Biochemist: The surface this nanobody covers is mostly loop: a stretch near the target's N-terminus and a neighbouring loop, along with the end of a helix. The target is an N-acetylmuramoyl-L-alanine amidase domain-containing protein.

Target sequence: MKFNRKYELGNNEGSSQLATHQYIIIHDTGNDNNKGINSGRNEAIYMSNHWQNAYTHAIVDDNDIYIVGTPPYVAYGAGAIANQRSPFQIELAHVNSQARFNKSYKMYIEAIKYFAKKYNIPLTLDTSGNGIKSHLWVSENIWGDHTDPYGYLKKWGISKAQLIKDLGAKTAKNNDYYDRALQVRAKTKVSRYRDLSFKRKVDTFPKGTLFDIYATIKYKNITRFKLANGLFITSNKAYVKRLK

Starting nanobody: EVQLVESGGGLVQPGGSLRLSCAASGFSLSDDVWIHWVRRAPGKGEELVARIMPDYGKTYYADSVKGRFTISADISKNTAYLQMNSLRVEDTAVYYCARDNIYDGDDSPSDFFFHWGQGTLVTVSS

Structure prediction before any mutation:
Amino acid sequence: MKFNRKYELGNNEGSSQLATHQYIIIHDTGNDNNKGINSGRNEAIYMSNHWQNAYTHAIVDDNDIYIVGTPPYVAYGAGAIANQRSPFQIELAHVNSQARFNKSYKMYIEAIKYFAKKYNIPLTLDTSGNGIKSHLWVSENIWGDHTDPYGYLKKWGISKAQLIKDLGAKTAKNNDYYDRALQVRAKTKVSRYRDLSFKRKVDTFPKGTLFDIYATIKYKNITRFKLANGLFITSNKAYVKRLK
Amino acid sequence: EVQLVESGGGLVQPGGSLRLSCAASGFSLSDDVWIHWVRRAPGKGEELVARIMPDYGKTYYADSVKGRFTISADISKNTAYLQMNSLRVEDTAVYYCARDNIYDGDDSPSDFFFHWGQGTLVTVSS
């Protein structure tokens, strides 16, 4: 997954408060006056220049996924309570053809799934508890008067039922993770966790630490390494090197 | 293999200056990453001091250091820097350079920093 970071907030712009990992909030821009070839870029530029009023972490069109807010810092997309609970909020920019919509929608779904996995947020839409939340759900359950993104999605043939299906669809197997090992060496600091979702960190070990792997556990579309003491470490080839 | 090596710490009087360096290897500072300076004072937790995304020249500073510290990077040397001016006793800490993992994949640690250096001690004392 590639992100366009040209318009990402810096220079002490935006919030430096870390969000809790509860919601991915999904939006559309609601701006039919900006649906030309550069609609996502134009929204990202505007949002970056007016961040005090409102901003999300990402805006997507058929060209790019534009980053504005830095995950998992709080963004200003859905009122203070929901913002504090959301490490990632995303806007679907408007476009002017079915072909452009189909491409932008695919990228929107991929980005939502990427960050949901990153922050261990369930892919359930508009349910109680943690999960993917429409701005409509936030308005009905927390604060606001917004209805996005459902009207725009319906305009281009995506029902809520179809959105639920697309969020729940399996992703392709990820080759960046070892499918097995007996021993690995840390390539950087590596933490041990009580859980497969890496929410409950126990401790951290320096680069070069050897870990004996008791089992390799499937977790969503990746793997985790289980240690003999029941703790888990990453199987990501970026962080560990398989020795055996 | 990702490595970060800090240097430049030492003993300095209040009002003095130090320049910390963070030499990176195993990745390029031109990659899409934030490099952070984080500090840990005795008996305290980690405090984010400053961060830079070198490829885009974007920076961020904690309020406690804004106007006194400057983060920078030299991509050709693969090194980030923290220029610390007008130092105060409360700046005494071990300073670490760290790389974020926001875009490294879905199994990255849930905390926003990893790939830590060894740390360099800064002591501000009269």
């Amino acid at each position: 997954m590639k992100f366009n970071r040209k318009y990402e907030l810096g220079n002490n712009e935006g919030s430096s408060q870390l969000a809790t990992h509860q919601y991915i909030i999904i939006h559309d821009t609601g701006n039919d006056n900006n649906k030309g070839i550069n609609s996502g870029r134009n929204e990202a530029i505007y949002m970056s220049n007016h961040w005090q009023n409102a901003y999300t972490h990402a805006i997507v069109d058929d060209n790019d996924i534009y980053i504005v807010g830095t995950p998992p810092y709080v963004a200003y997309g859905a009122g203070a309570i929901a913002n504090q609970r959301s490490p990632f909020q995303i806007e679907l920019a408007h476009v002017n053809s079915q072909a452009r919509f189909n491409k932008s929608y695919k990228m929107y779904i991929e980005a939502i799934k990427y960050f949901a996995k990153k922050y261990n947020i369930p892919l359930t839409l508009d349910t109680s508890g943690n999960g993917i939340k429409s701005h409509l759900w936030v308005s009905e359950n927390i604060w606001g008067d917004h209805t996005d993104p459902y009207g725009y999605l319906k305009k281009w043939g995506i029902s809520k039922a179809q959105l639920i299906k697309d969020l729940g669809a399996k992703t392709a197997k990820n080759n960046d993770y070892y499918d097995r090992a007996l021993q690995v060496r840390a390539k950087t600091k590596v933490s041990r966790y009580r859980d497969l979702s890496f929410k409950r960190k126990v401790d951290t070990f320096p680069k070069g630490t050897l870990f004996d792997i008791y089992a390799t556990i499937k977790y969503k579309n990746i793997t985790r390494f289980k240690l003999a003491n029941g703790l888990f470490i990453t199987s990501n080839k970026a962080y560990v090197k398989r020795l055996k | 293999e990702v490595q970060l090596v800090e240097s430049g710490g030492g003993l300095v009087q209040p009002g003095g200056s130090l320049r910390l360096s963070c030499a990176a290897s195993g990745f390029s500072l031109s990659d899409d990453v934030w490099i952070h300076w984080v500090r840990r004072a005795p008996g305290k937790g980690e405090e984010l001091v400053a961060r830079i995304m070198p490829d885009y020249g974007k920076t961020y500073y904690a309020d406690s250091v804004k106007g006194r510290f400057t983060i920078s990077a030299d991509i050709s040397k693969n090194t980030a820097y923290l220029q610390m001016n007008s130092l105060r006793v409360e700046d005494t800490a071990v300073y670490y350079c760290a790389r974020d993992n926001i875009y490294d994949g879905d199994d990255s640690p849930s905390d926003f920093f990893f790939h830590w250096g060894q740390g360099t001690l800064v002591t501000v004392s009269s």

Structural biologist: The structures and binding outcomes here are all computed, and none is measured. Numbering runs sequentially along each chain, without an antibody scheme.

Biochemist: What does Ile102Leu do in the binder's CDR3?

Structural biologist: Predicted binding is stronger, and this design becomes the running best. Isoleucine rests against target Pro71 and makes a backbone hydrogen bond to Tyr114. Leucine keeps both and also reaches target Phe3, Arg5 and Phe115, so branching farther from the backbone seems to suit this largely hydrophobic patch. Elsewhere, binder Asp100 gains a salt bridge to target Arg5, while target Thr70 gains a hydrogen bond from binder Arg51 and loses contact with binder Trp34.

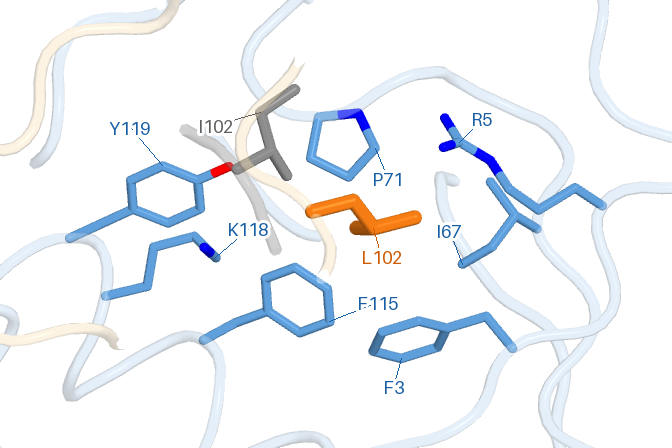
Ile102Leu, with the old side chain gray, the new one orange, and target residues including Phe3, Arg5, Pro71 and Phe115 blue. The close-ups each come from a single predicted structure, whose polar contacts are dashed; only those that persist from model to model count as bonds in the text.

Biochemist: With Leu102 in place, what about Gly105Asp in the same loop?

Structural biologist: It is predicted to be helpful and is carried forward. Glycine has no consistent partner in the running best, and aspartate only grazes target Tyr114 and Lys117. The binder also repositions, so the gain may reflect loop shape more than those light contacts.

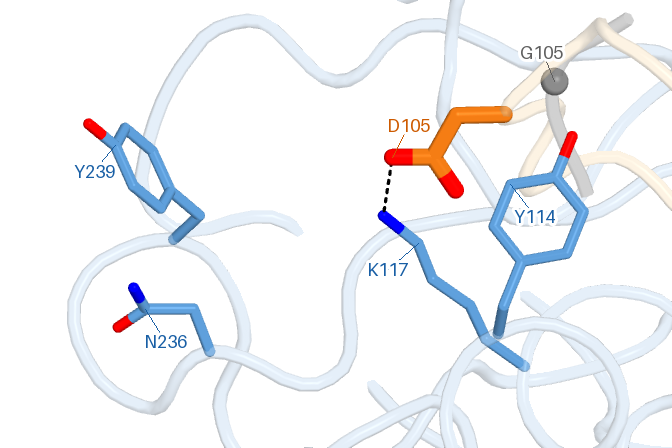
Gly105Asp, with target Tyr114, Lys117, Asn236 and Tyr239.

Biochemist: And Tyr103Val, between those positions?

Structural biologist: Predicted binding is much weaker than for the running best. Tyrosine lies against target Phe3 and Arg5 while its backbone hydrogen-bonds to Tyr114. Valine retains only a faint touch on Tyr114, and is probably too short to replace the ring.

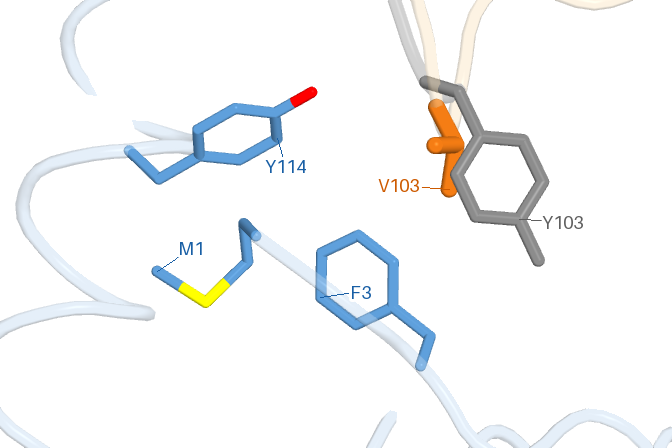
Tyr103Val, with the old binder overlaid on the new pose beside target Met1, Phe3 and Tyr114.

Biochemist: How does Val33Ile fare in CDR1?

Structural biologist: This change is predicted to be harmful. Either residue just brushes target Arg5, so the contacts don't explain the loss.

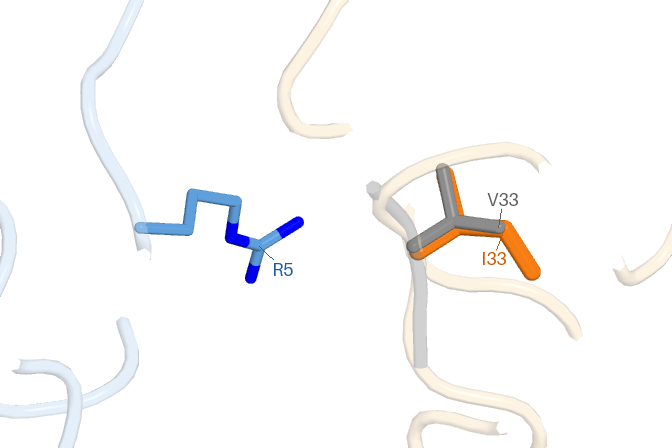
Val33Ile beside target Arg5.

Biochemist: What happens with Tyr56Leu in CDR2?

Structural biologist: Predicted binding weakens. Tyrosine lies along target Arg5 and Lys6, whereas leucine meets only Arg5, and the binder shifts. A broad ring may cover those long side chains better.

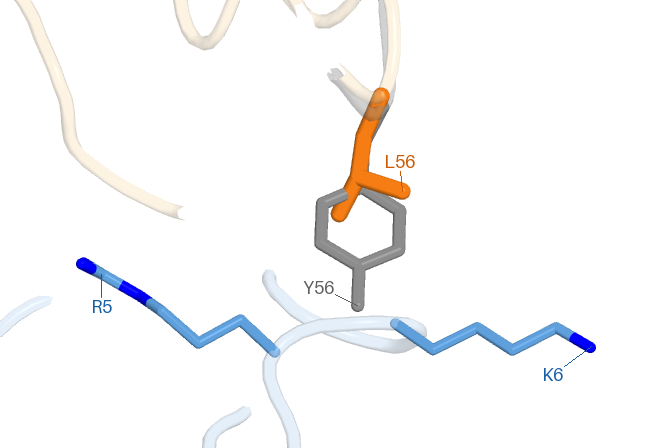
Tyr56Leu, with the old binder superimposed on the new pose near target Arg5 and Lys6.

Biochemist: Back in CDR3, what about Tyr103Asp?

Structural biologist: That design has weaker predicted binding. Aspartate gives up the ring's contacts with target Phe3 and Arg5 and scarcely reaches Tyr114, again suggesting that a small residue cannot fill this site. The binder settles differently, with its Phe113 meeting target His21 and its Arg51 no longer resting on target Thr70.

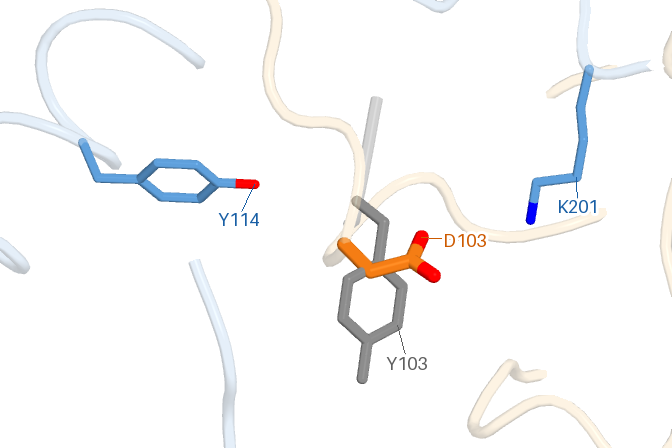
Tyr103Asp, with the old binder overlaid on the new pose, and target Tyr114 and Lys201.

Biochemist: What does Trp34Lys do in CDR1?

Structural biologist: It is predicted to be very harmful. Tryptophan both presses against target Glu8 and hydrogen-bonds to it. Lysine might seem a natural partner for glutamate, but this design cannot be placed reliably on the target, so its contacts are unknown.

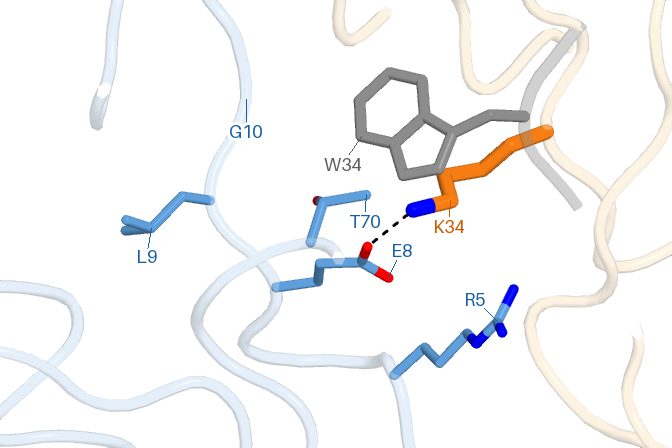
Trp34Lys, with target residues including Arg5, Glu8 and Thr70.

Biochemist: And Phe112Met, late in CDR3?

Structural biologist: Predicted binding is weaker. Phenylalanine makes a hydrophobic contact with target Leu18, while methionine finds no lasting partner. Binder Trp34 picks up a contact with target Gly10, apparently without compensating.

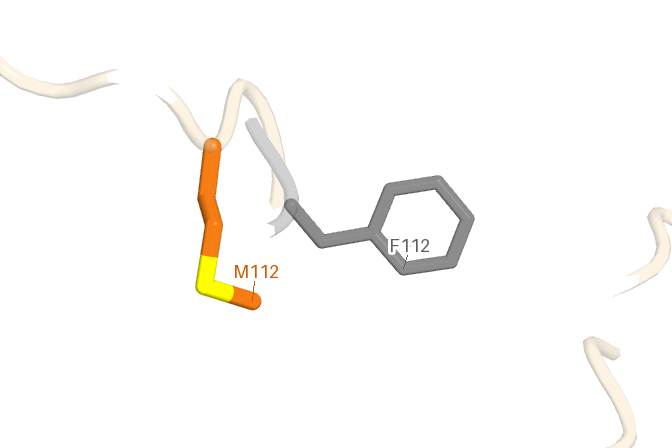
Phe112Met, with the old binder laid over the new pose and no target residue near enough to draw.

Biochemist: What about Phe112Tyr?

Structural biologist: It is predicted to be harmless, with no gain, so the running best keeps phenylalanine. Both rings sit against target Leu18, and the hydroxyl adds no evident interaction.

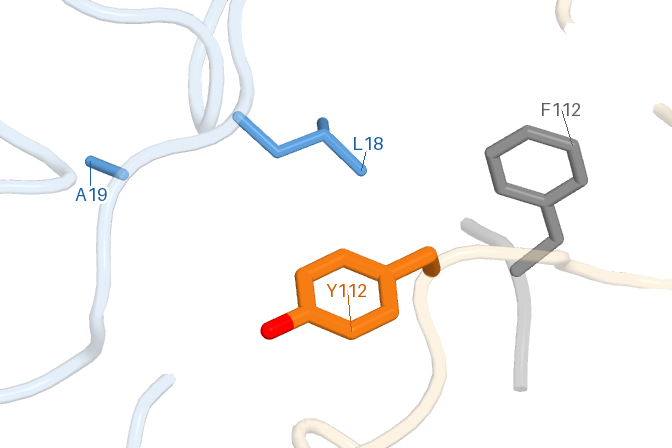
Phe112Tyr beside target Leu18 and Ala19.

Biochemist: And Phe112Leu?

Structural biologist: Predicted binding is about the same, and Phe112 again stays. Leucine leaves target Leu18 and only skims Lys118. The Leu18 contact therefore looks dispensable, and its loss alone cannot explain the methionine result.

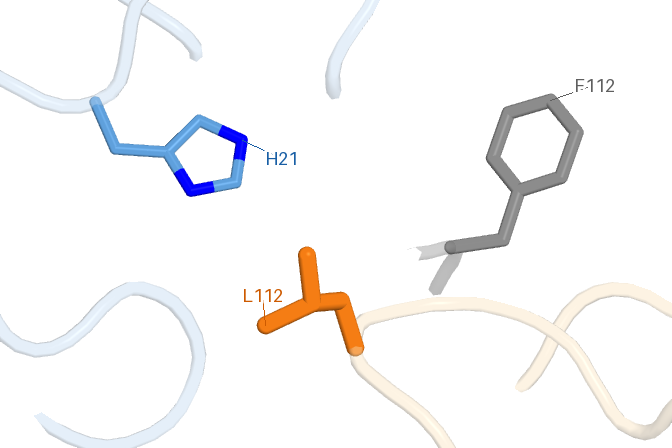
Phe112Leu, with the old binder overlaid on the new pose near target His21.

Biochemist: How does Lys58Ser fare in CDR2?

Structural biologist: Predicted binding is far weaker. Lysine hydrogen-bonds to the backbone of target Arg5, Lys6 and Glu8. The serine design yields no trustworthy arrangement, but such a short side chain presumably cannot reach those carbonyls.

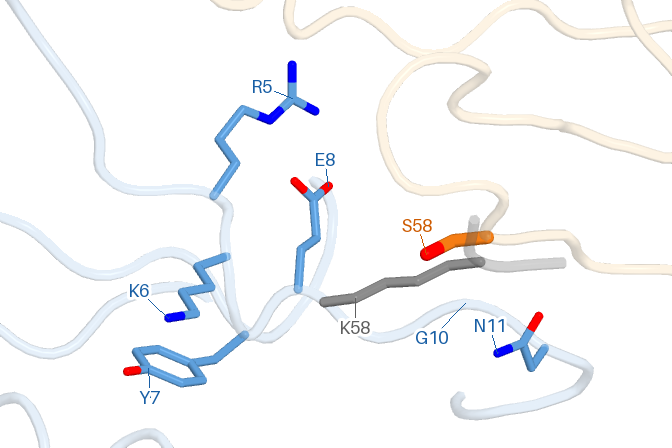
Lys58Ser, with target residues including Arg5, Lys6, Tyr7 and Glu8.

Biochemist: What does Asp107Glu do in CDR3?

Structural biologist: Predicted binding is essentially unchanged, and the change is not kept. Aspartate lies against target Lys117 and forms a salt bridge with it. Glutamate meets target Asn120 instead, while binder Ser108 gains a main-chain hydrogen bond with the backbone of target Lys118. These effects may cancel.

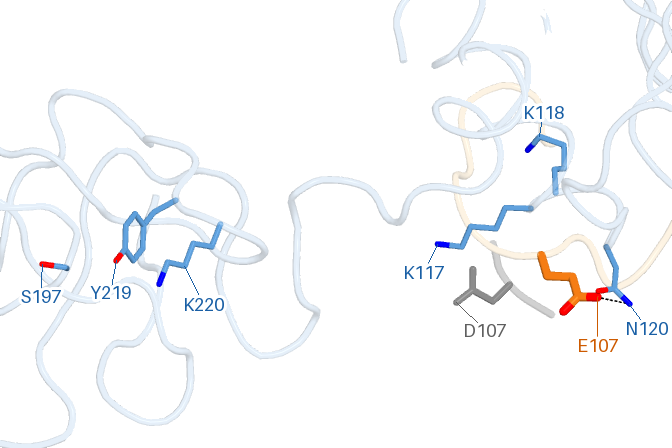
Asp107Glu, with target residues including Lys117, Lys118 and Asn120.

Biochemist: And Asp32Tyr in CDR1?

Structural biologist: That is predicted to be very harmful. Aspartate sits against target Arg5 and hydrogen-bonds to it through its own backbone, whereas tyrosine hardly reaches it. Binder Lys58 gains contact with target Gly10, but binder Arg51 loses its packing against target Thr70. A small acidic residue probably suits the arginine's surroundings better than a bulky ring.

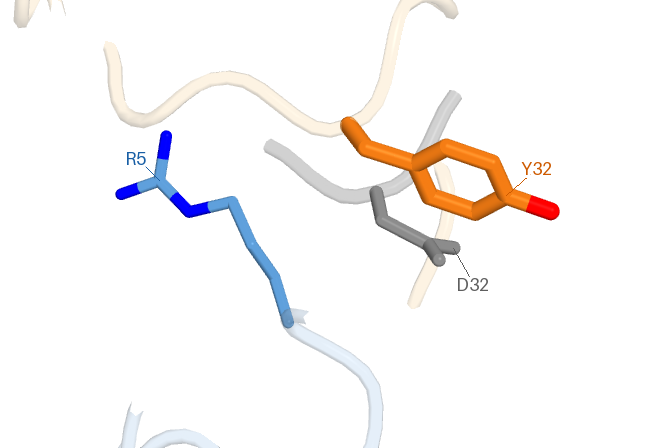
Asp32Tyr beside target Arg5.

Biochemist: What about Trp34Gln?

Structural biologist: The design has much weaker predicted binding. Glutamine still hydrogen-bonds to target Glu8 and adds a bond to Thr70, but lacks tryptophan's packing against Glu8. The binder moves, bringing its Met53 against target Glu8 and its Asn101 against target Lys118. Taken with the lysine result, this suggests that polar groups cannot replace the broad indole.

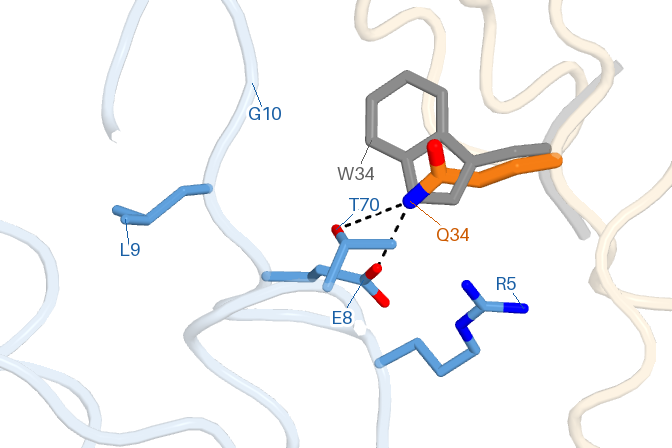
Trp34Gln, with target residues including Glu8, Gly10 and Thr70.

Biochemist: How does Tyr103Phe fare?

Structural biologist: Predicted binding is far weaker. Phenylalanine keeps the ring that, in tyrosine, meets target Phe3 and Arg5, yet this design has no dependable placement. The hydroxyl seems to matter, though the contacts don't show why: the hydrogen bond to target Tyr114 comes from the binder's backbone.

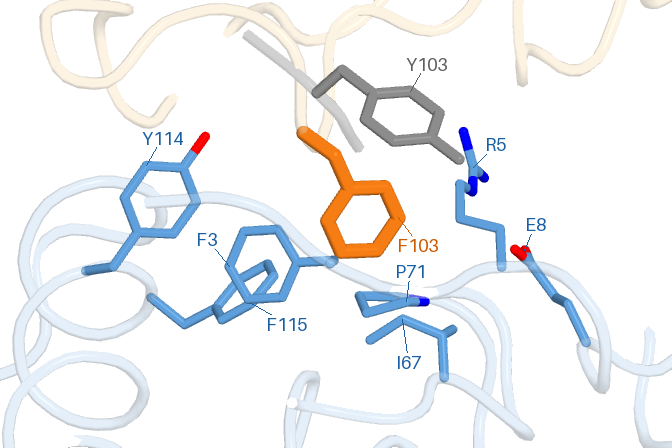
Tyr103Phe, with target residues including Phe3, Arg5, Glu8 and Tyr114.

Biochemist: What happens with Asp107Ile?

Structural biologist: Predicted binding is stronger, making this the running best. Isoleucine stays against target Lys117 while giving up the salt bridge. It may suit the hydrocarbon stem of the lysine, and exposed salt bridges often contribute little because water competes for both charges.

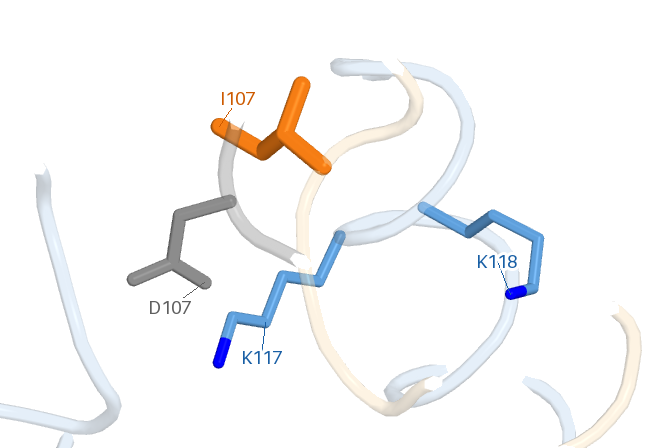
Asp107Ile, with the old binder superimposed on the new pose beside target Lys117 and Lys118.

Biochemist: And Asp100Glu, early in CDR3?

Structural biologist: It is predicted to be very harmful. Aspartate forms a salt bridge with target Arg5, and with glutamate no convincing complex emerges. The charge is the same, so the extra length may be what fits poorly.

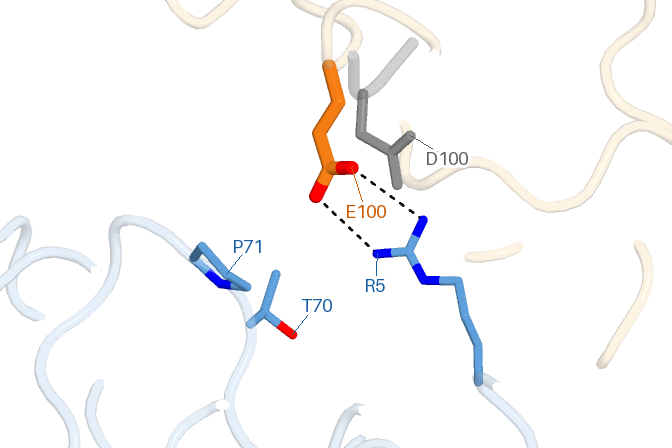
Asp100Glu, with target Arg5, Thr70 and Pro71.

Biochemist: Which design is best overall?

Structural biologist: The one carrying Ile102Leu/Gly105Asp/Asp107Ile. Its predicted binding is far stronger than that of the starting nanobody, and its interface is modelled with confidence.

Final sequence: EVQLVESGGGLVQPGGSLRLSCAASGFSLSDDVWIHWVRRAPGKGEELVARIMPDYGKTYYADSVKGRFTISADISKNTAYLQMNSLRVEDTAVYYCARDNLYDDDISPSDFFFHWGQGTLVTVSS

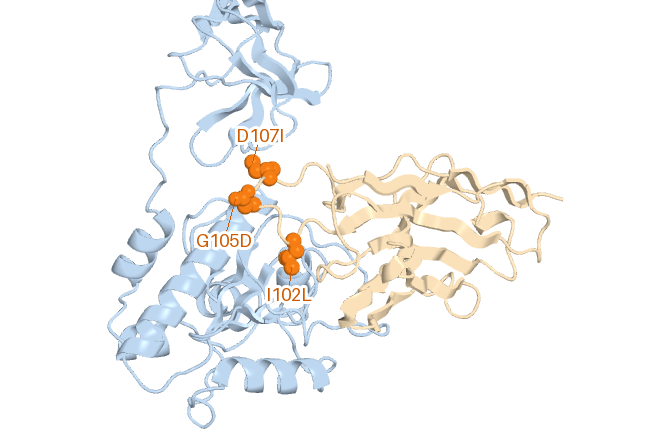
The whole final complex, with the target pale blue, the binder pale orange, and the side chains changed by Ile102Leu/Gly105Asp/Asp107Ile as orange spheres.

Biochemist: So what does this target want from a binder?

Structural biologist: The predictions favor a close fit around the target's N-terminal loop, especially Arg5. On the binder, that means short acidic residues at 32 and 100, leucine at 102 for the hydrophobic patch, and tyrosine at 103 against target Phe3 and Arg5. Along the same loop, they favor binder Tyr56 across the basic side chains, Lys58 reaching the backbone, and Trp34 against target Glu8.

Near the target's helix, they favor aspartate over glycine at binder position 105, and hydrophobic isoleucine over either acid at 107. Binder position 112 accepts phenylalanine, tyrosine or leucine, though methionine fares worse.

They argue against shrinking binder Trp34, Tyr56, Lys58 or Tyr103, and against a bulky ring at 32. Chemical similarity is no guarantee either: Val33Ile is predicted to be harmful, and Tyr103Phe and Asp100Glu severely so.